The target is an Acb2/Tad1 hairpin domain-containing protein, possibly just one domain of it. Its binding site is a largely helical surface where nonpolar side chains lie among polar and positively charged ones.

Target sequence: MENQHQKIKGYRDLSQEELDLMNEIKKQGQVLEDLVKKLRERGNSQFIEAKNHGVETEDWSENHRLLQARPLRWINIAEDHLQQGLMALTRAVAQPTTF

Starting design, a 78-residue minibinder: GEGERQAFLEWLRRYAREQAALPDPDSELLDIIDMTEAAAENKAEPPLRFIAAALLERSERPAARRLYEELEAYLRTL

Every structure and outcome here comes from computational prediction, and none has been confirmed by experiment.

At the start, the binder's second helix forms salt bridges from Glu28 to target Arg70 and from Asp34 to target Lys51. Its Ile32 rests on target Leu67, and its Met35 on target Phe47, Asn63 and Leu67. The third helix runs along target Trp60, His64, Leu67 and Arg70. Each candidate is made from the best design so far, the baseline, and compared with it.

## E28L

Does E28L reduce the binder's hold on the target? Yes, the predicted hold is far weaker.

In the baseline, binder Glu28 pairs with Arg70 in a target loop and leans against target Leu72. Leucine could suit that nonpolar neighbour, but it offers no charge to the arginine. The candidate cannot be placed reliably on the target, so the lost salt bridge is only an inferred cause. Glu28 stays.

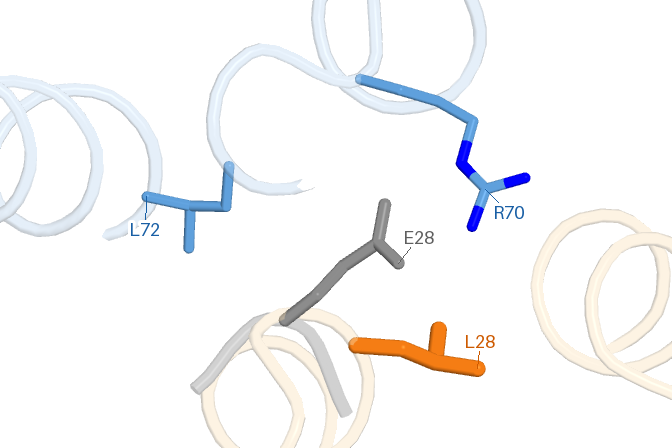
E28L laid onto the earlier design's pose, with the old side chain gray, the new one orange, and target Arg70 and Leu72 blue. Throughout, dashed lines are the polar contacts of just the one model drawn; the description keeps to bonds found in a majority of the models.

## D31H

What do you think: does D31H leave the target bound more firmly than the baseline does? Yes, far more firmly in the prediction.

Asp31, on the binder's second helix, touches only target Phe47. Histidine keeps that contact, adds packing against target Asn44 and Ile48, and hydrogen bonds to Asn44. A ring with polar nitrogens plausibly suits this mixed patch better than a small charged group that prefers water. D31H enters the baseline.

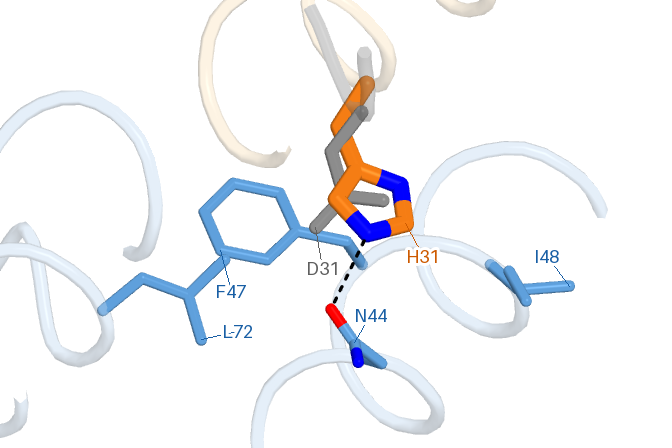
D31H beside target Asn44, Phe47, Ile48 and Leu72.

## H31R, P47S and R58M

Does a candidate with H31R, P47S and R58M bind more tightly? No, predicted binding is essentially unchanged.

Binder Arg31 lies against target Asn44, Phe47 and Leu72, without histidine's hydrogen bond or Ile48 contact. On the third helix, Ser47 keeps proline's contact with target Trp60 and adds a hydrogen bond to target His64. Met58 still touches target Arg70, removing a close pair of positive charges but also a hydrogen bond to the backbone of target Leu67. Elsewhere, binder Ala39 meets Trp60 and binder Arg61 brings its own positive charge near Arg70. Gains and losses may cancel, and none of these changes is kept.

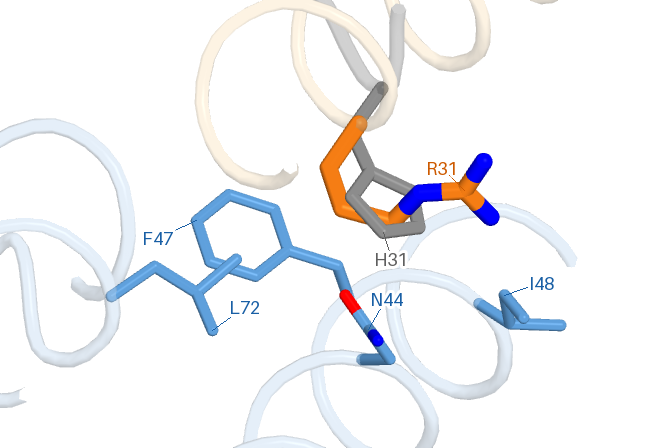
H31R beside target Asn44, Phe47, Ile48 and Leu72.

## D34K

May I ask whether D34K loosens the hold? Yes, the modelled hold is greatly reduced.

Asp34, on the binder's second helix, lies against target Lys51 and forms a salt bridge with it. Lysine would set positive against positive, which probably explains why no dependable bound arrangement emerges. Asp34 stays.

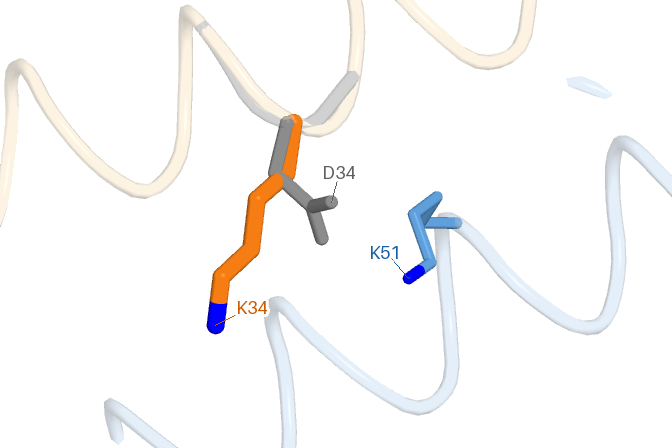
D34K laid onto the earlier design's pose, next to target Lys51.

## E28A

Would you expect E28A to leave the target more firmly bound? The prediction says no, far less firmly.

Alanine is comfortable in a helix, but its methyl group cannot replace the salt bridge from binder Glu28 to target Arg70. The candidate's position on the target is uncertain. With a small side chain faring as poorly as leucine, bulk alone seems an unlikely explanation. The baseline stands.

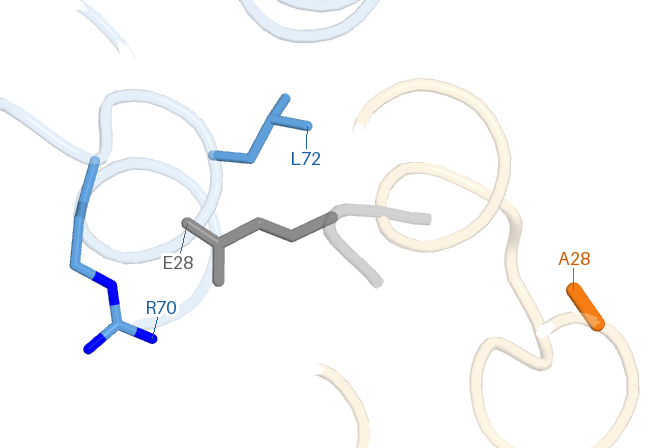
E28A laid onto the earlier design's pose, near target Arg70 and Leu72.

## E28H

Does the E28H candidate bind more tightly than the baseline? No, computed binding is far weaker.

Histidine can form hydrogen bonds, but it is mostly neutral and would lack glutamate's charge attraction to target Arg70. That reading is an inference, since the modelled complex is too uncertain to show new contacts. The change is dropped.

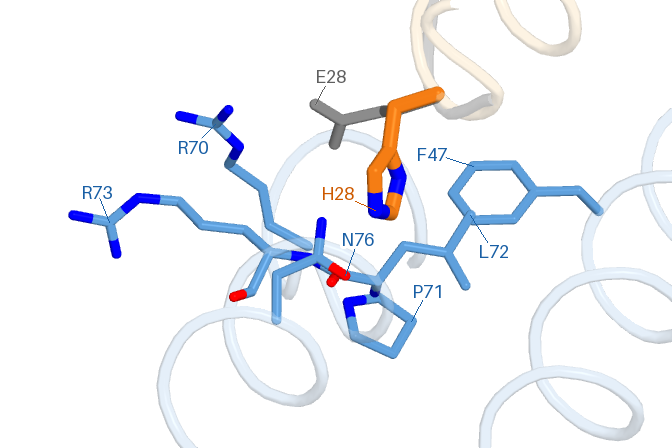
E28H laid onto the earlier design's pose, among target residues including Phe47, Arg70, Leu72 and Arg73.

## M35I, A39F and P47N

Do M35I, A39F and P47N together reduce the hold? No, the predicted hold is about the same.

On the binder's second helix, Ile35 gives up methionine's contacts with target Phe47, Asn63 and Leu67 and meets target Lys51, which binder Ala38 no longer touches. Phe39 settles against target Trp60, where alanine only grazes it. On the third helix, Asn47 merely brushes target Trp60 and His64, replacing proline's fuller contact with Trp60. The added aromatic packing may offset the losses, but the separate effects are unknown. The baseline stays.

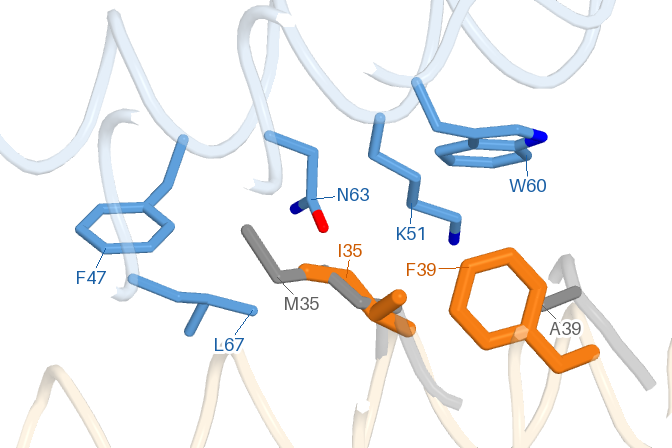
M35I and A39F with target Phe47, Lys51, Trp60, Asn63 and Leu67.

## A38M

Is the target bound more firmly after A38M? No, it is predicted to be bound less firmly.

Ala38, on the binder's second helix, sits against target Lys51. Methionine keeps that contact and also reaches target Val55, so the contacts alone do not explain the decline. Perhaps a long side chain fits awkwardly where the helices come close. Ala38 stays.

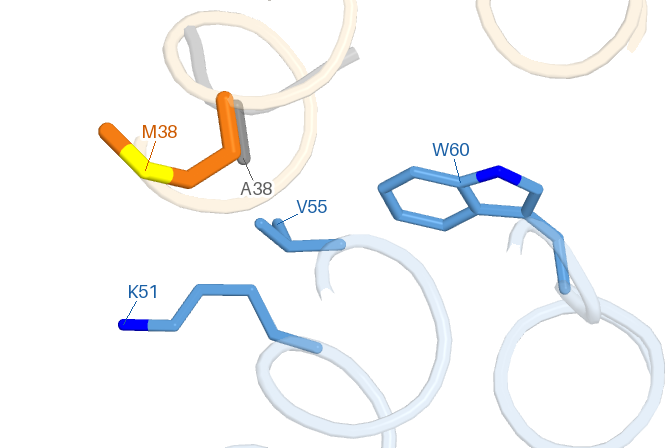
A38M beside target Lys51, Val55 and Trp60.

## E28N

Does E28N give tighter binding than the baseline? No, modelled binding is much weaker.

Asparagine is polar, but it is shorter than glutamate and uncharged, so it cannot keep the salt bridge to target Arg70. No trustworthy placement results, which suggests that polarity alone is insufficient here. The binder keeps Glu28.

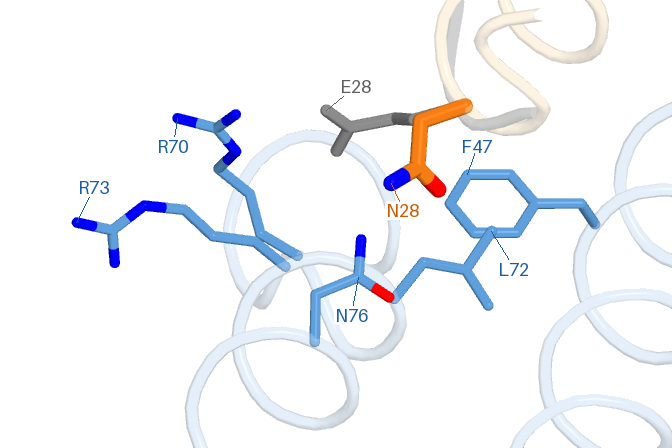
E28N laid onto the earlier design's pose, with target Phe47, Arg70, Leu72, Arg73 and Asn76.

## A21D

Does A21D weaken the binder's hold? Yes, the computed hold is reduced.

Position 21 lies on the binder's first helix, and neither residue there makes steady contact with the target. Yet the third helix's contacts shift. Binder Glu57 gains a salt bridge to target Arg70, while binder Pro47 leaves target Trp60, and binder Arg58 loses both its packing on Arg70 and its hydrogen bond to the backbone of target Leu67. Aspartate suits helices less well than alanine, so an indirect effect through the fold is plausible. The change is set aside.

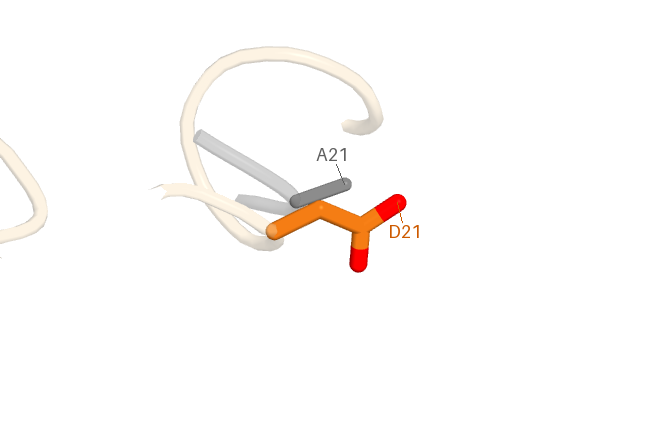
A21D on the binder, with no target residue close enough to be drawn.

## E28G

I'm curious what you make of E28G: is the target bound more firmly? No, far less firmly by prediction.

Glycine removes the side chain that pairs with target Arg70 and may also loosen the binder's second helix. No reliable complex is available to separate these effects, although the missing charge is shared with the earlier replacements here. The baseline is unchanged.

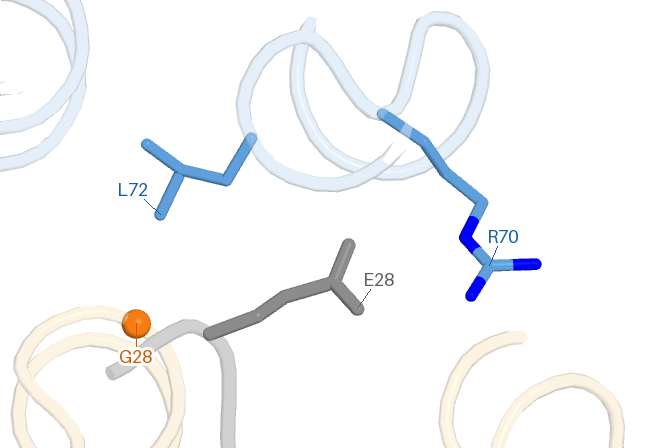
E28G near target Arg70 and Leu72.

## H31I, N42Y and A44L

Does a candidate carrying H31I, N42Y and A44L bind more tightly? No, predicted binding is far weaker.

Binder Ile31 touches only target Phe47, losing histidine's hydrogen bond to target Asn44 and its packing on Asn44 and Ile48. Further along the helix, Tyr42 rests on target Val55, which asparagine hardly reaches. In the following loop, Leu44 keeps alanine's contact with target Trp60 and adds target Glu58. The losses at position 31 are a reasonable suspect, but the earlier Arg31 candidate holds level without that hydrogen bond, and no change is isolated here. All three are dropped.

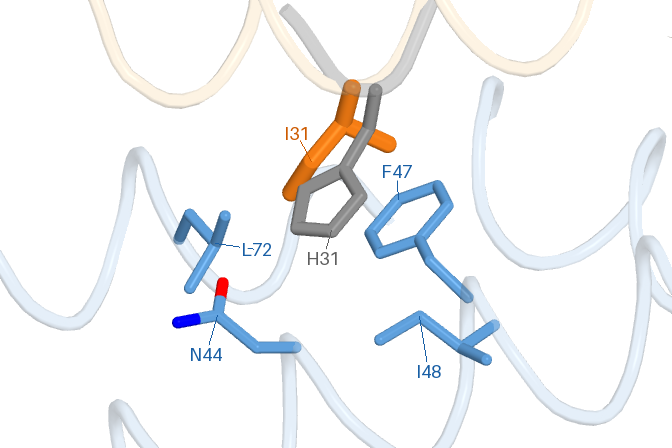
H31I beside target Asn44, Phe47, Ile48 and Leu72.

## A54L

Would you say A54L reduces the hold? No, the modelled hold is essentially unaffected.

Alanine and leucine at this third-helix position both touch target Leu67. Binder Ile51 now meets Leu67 too, while binder His31 loses contact with target Ile48. There seems to be room for a larger nonpolar group, but no net benefit. Ala54 stays.

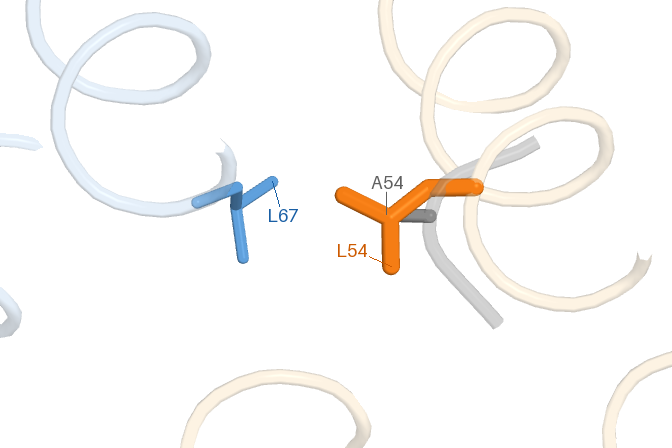
A54L beside target Leu67.

## F50M

Does F50M leave the target bound more firmly than the baseline does? Yes, it is predicted to be bound more firmly.

Phe50, on the binder's third helix, lies against target His64, Leu67 and Gln68. Methionine keeps the first two and exchanges Gln68 for target Asn63. Its flexible chain may follow this helical surface better than a rigid ring while remaining nonpolar. F50M joins D31H in the baseline.

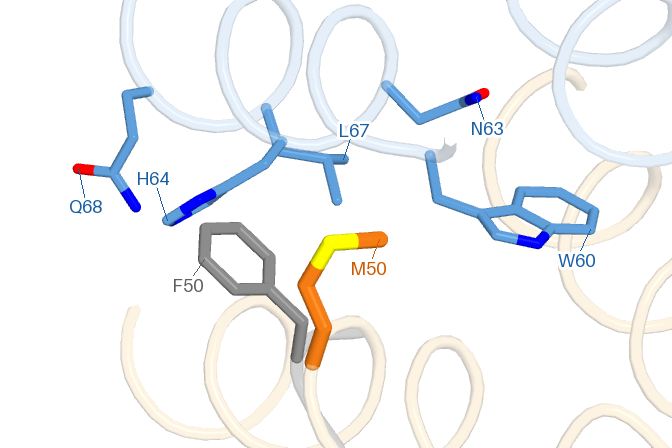
F50M with target Trp60, Asn63, His64, Leu67 and Gln68.

## M50K

Does M50K bind the target more tightly than this baseline? No, computed binding is far weaker.

Lysine is long and flexible like methionine, but it would carry a charge into the place where binder Met50 meets target Asn63, His64 and Leu67. Burying that charge without an acidic partner is probably costly, though the prediction offers no settled arrangement to inspect. Met50 stays.

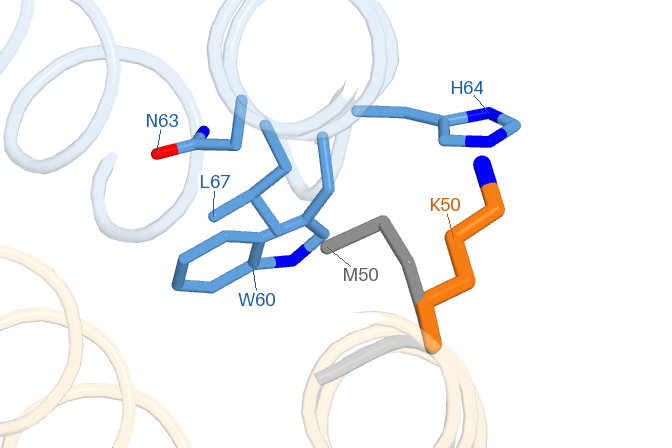
M50K laid onto the earlier design's pose, with target Trp60, Asn63, His64 and Leu67.

## L9I, S27E and N42K

Do L9I, S27E and N42K together reduce the hold? No, the predicted hold becomes firmer.

On the binder's second helix, Ser27 only skims target Leu72, whereas Glu27 lies against target Arg40, forms a salt bridge with it and hydrogen bonds to target Asn44. Binder Lys42 makes fuller contact with target Val55 than asparagine does. Position 9, on the first helix, has no steady target contact before or after. The new polar contacts are an appealing explanation, but the credit belongs to the set. All three changes enter the baseline.

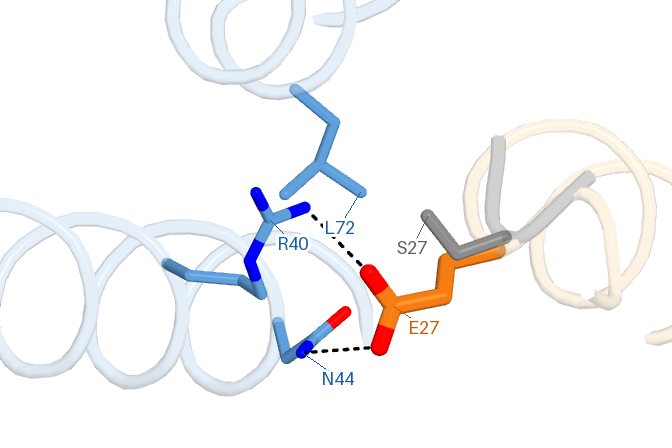
S27E beside target Arg40, Asn44 and Leu72.

## E28D

What about E28D: is the target bound more firmly? No, less firmly in the model.

Aspartate keeps the negative charge and the salt bridge to target Arg70, on a side chain one carbon shorter. Binder Ala44 gains contact with target Trp60, but binder Glu27 loses its hydrogen bond to target Asn44. The shorter reach may force a small adjustment of the helix. The decline is milder than with the uncharged replacements, suggesting that charge matters most and length refines the fit. Glu28 stays.

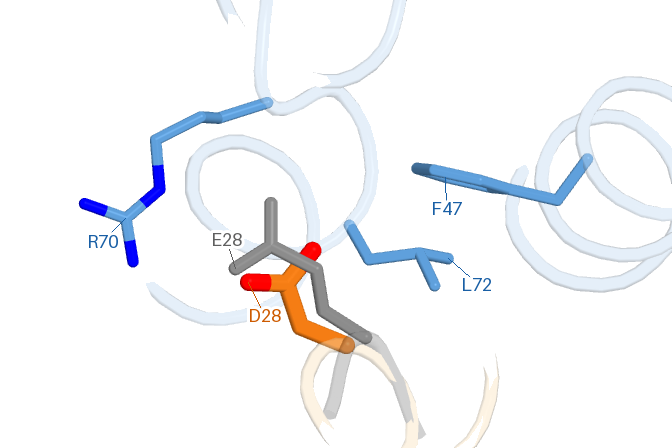
E28D with target Phe47, Arg70 and Leu72.

## What the target wants

The best design overall carries L9I, S27E, D31H, N42K and F50M, and is predicted to bind far better than the start.

Final sequence: GEGERQAFIEWLRRYAREQAALPDPDEELLHIIDMTEAAAEKKAEPPLRMIAAALLERSERPAARRLYEELEAYLRTL

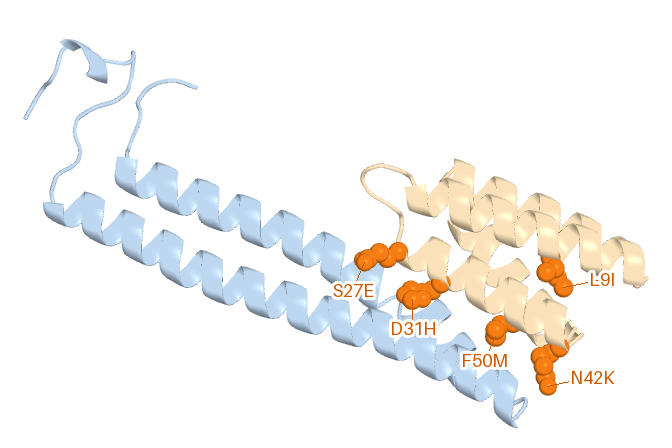
The whole final complex, with the target pale blue, the binder pale orange, and side chains that differ from the start as orange spheres.

The predictions favor a second helix that presents acids to the target's positive charges: Glu28 to target Arg70 and Asp34 to target Lys51. Binder Glu27 opposite target Arg40 fits that pattern, though its support comes from a combined change. Among these acids, they favor histidine at binder position 31, where it can both hydrogen bond to target Asn44 and pack against target Phe47 and Ile48.

Around target Asn63, His64 and Leu67, the favored surface is nonpolar, formed by binder Ile32, Met35, Ala54 and a flexible Met50. Binder Ala39 and Pro47 cover target Trp60, binder Lys42 meets target Val55, and binder Arg58 hydrogen bonds to the backbone of target Leu67. Positions 35, 39, 47 and 58 tolerate the combinations tried, and 54 accepts leucine.

The predictions argue against removing or shortening the acid at binder position 28, placing lysine at 34 or 50, enlarging Ala38 to methionine, or putting aspartate at 21, even though it lies away from the interface.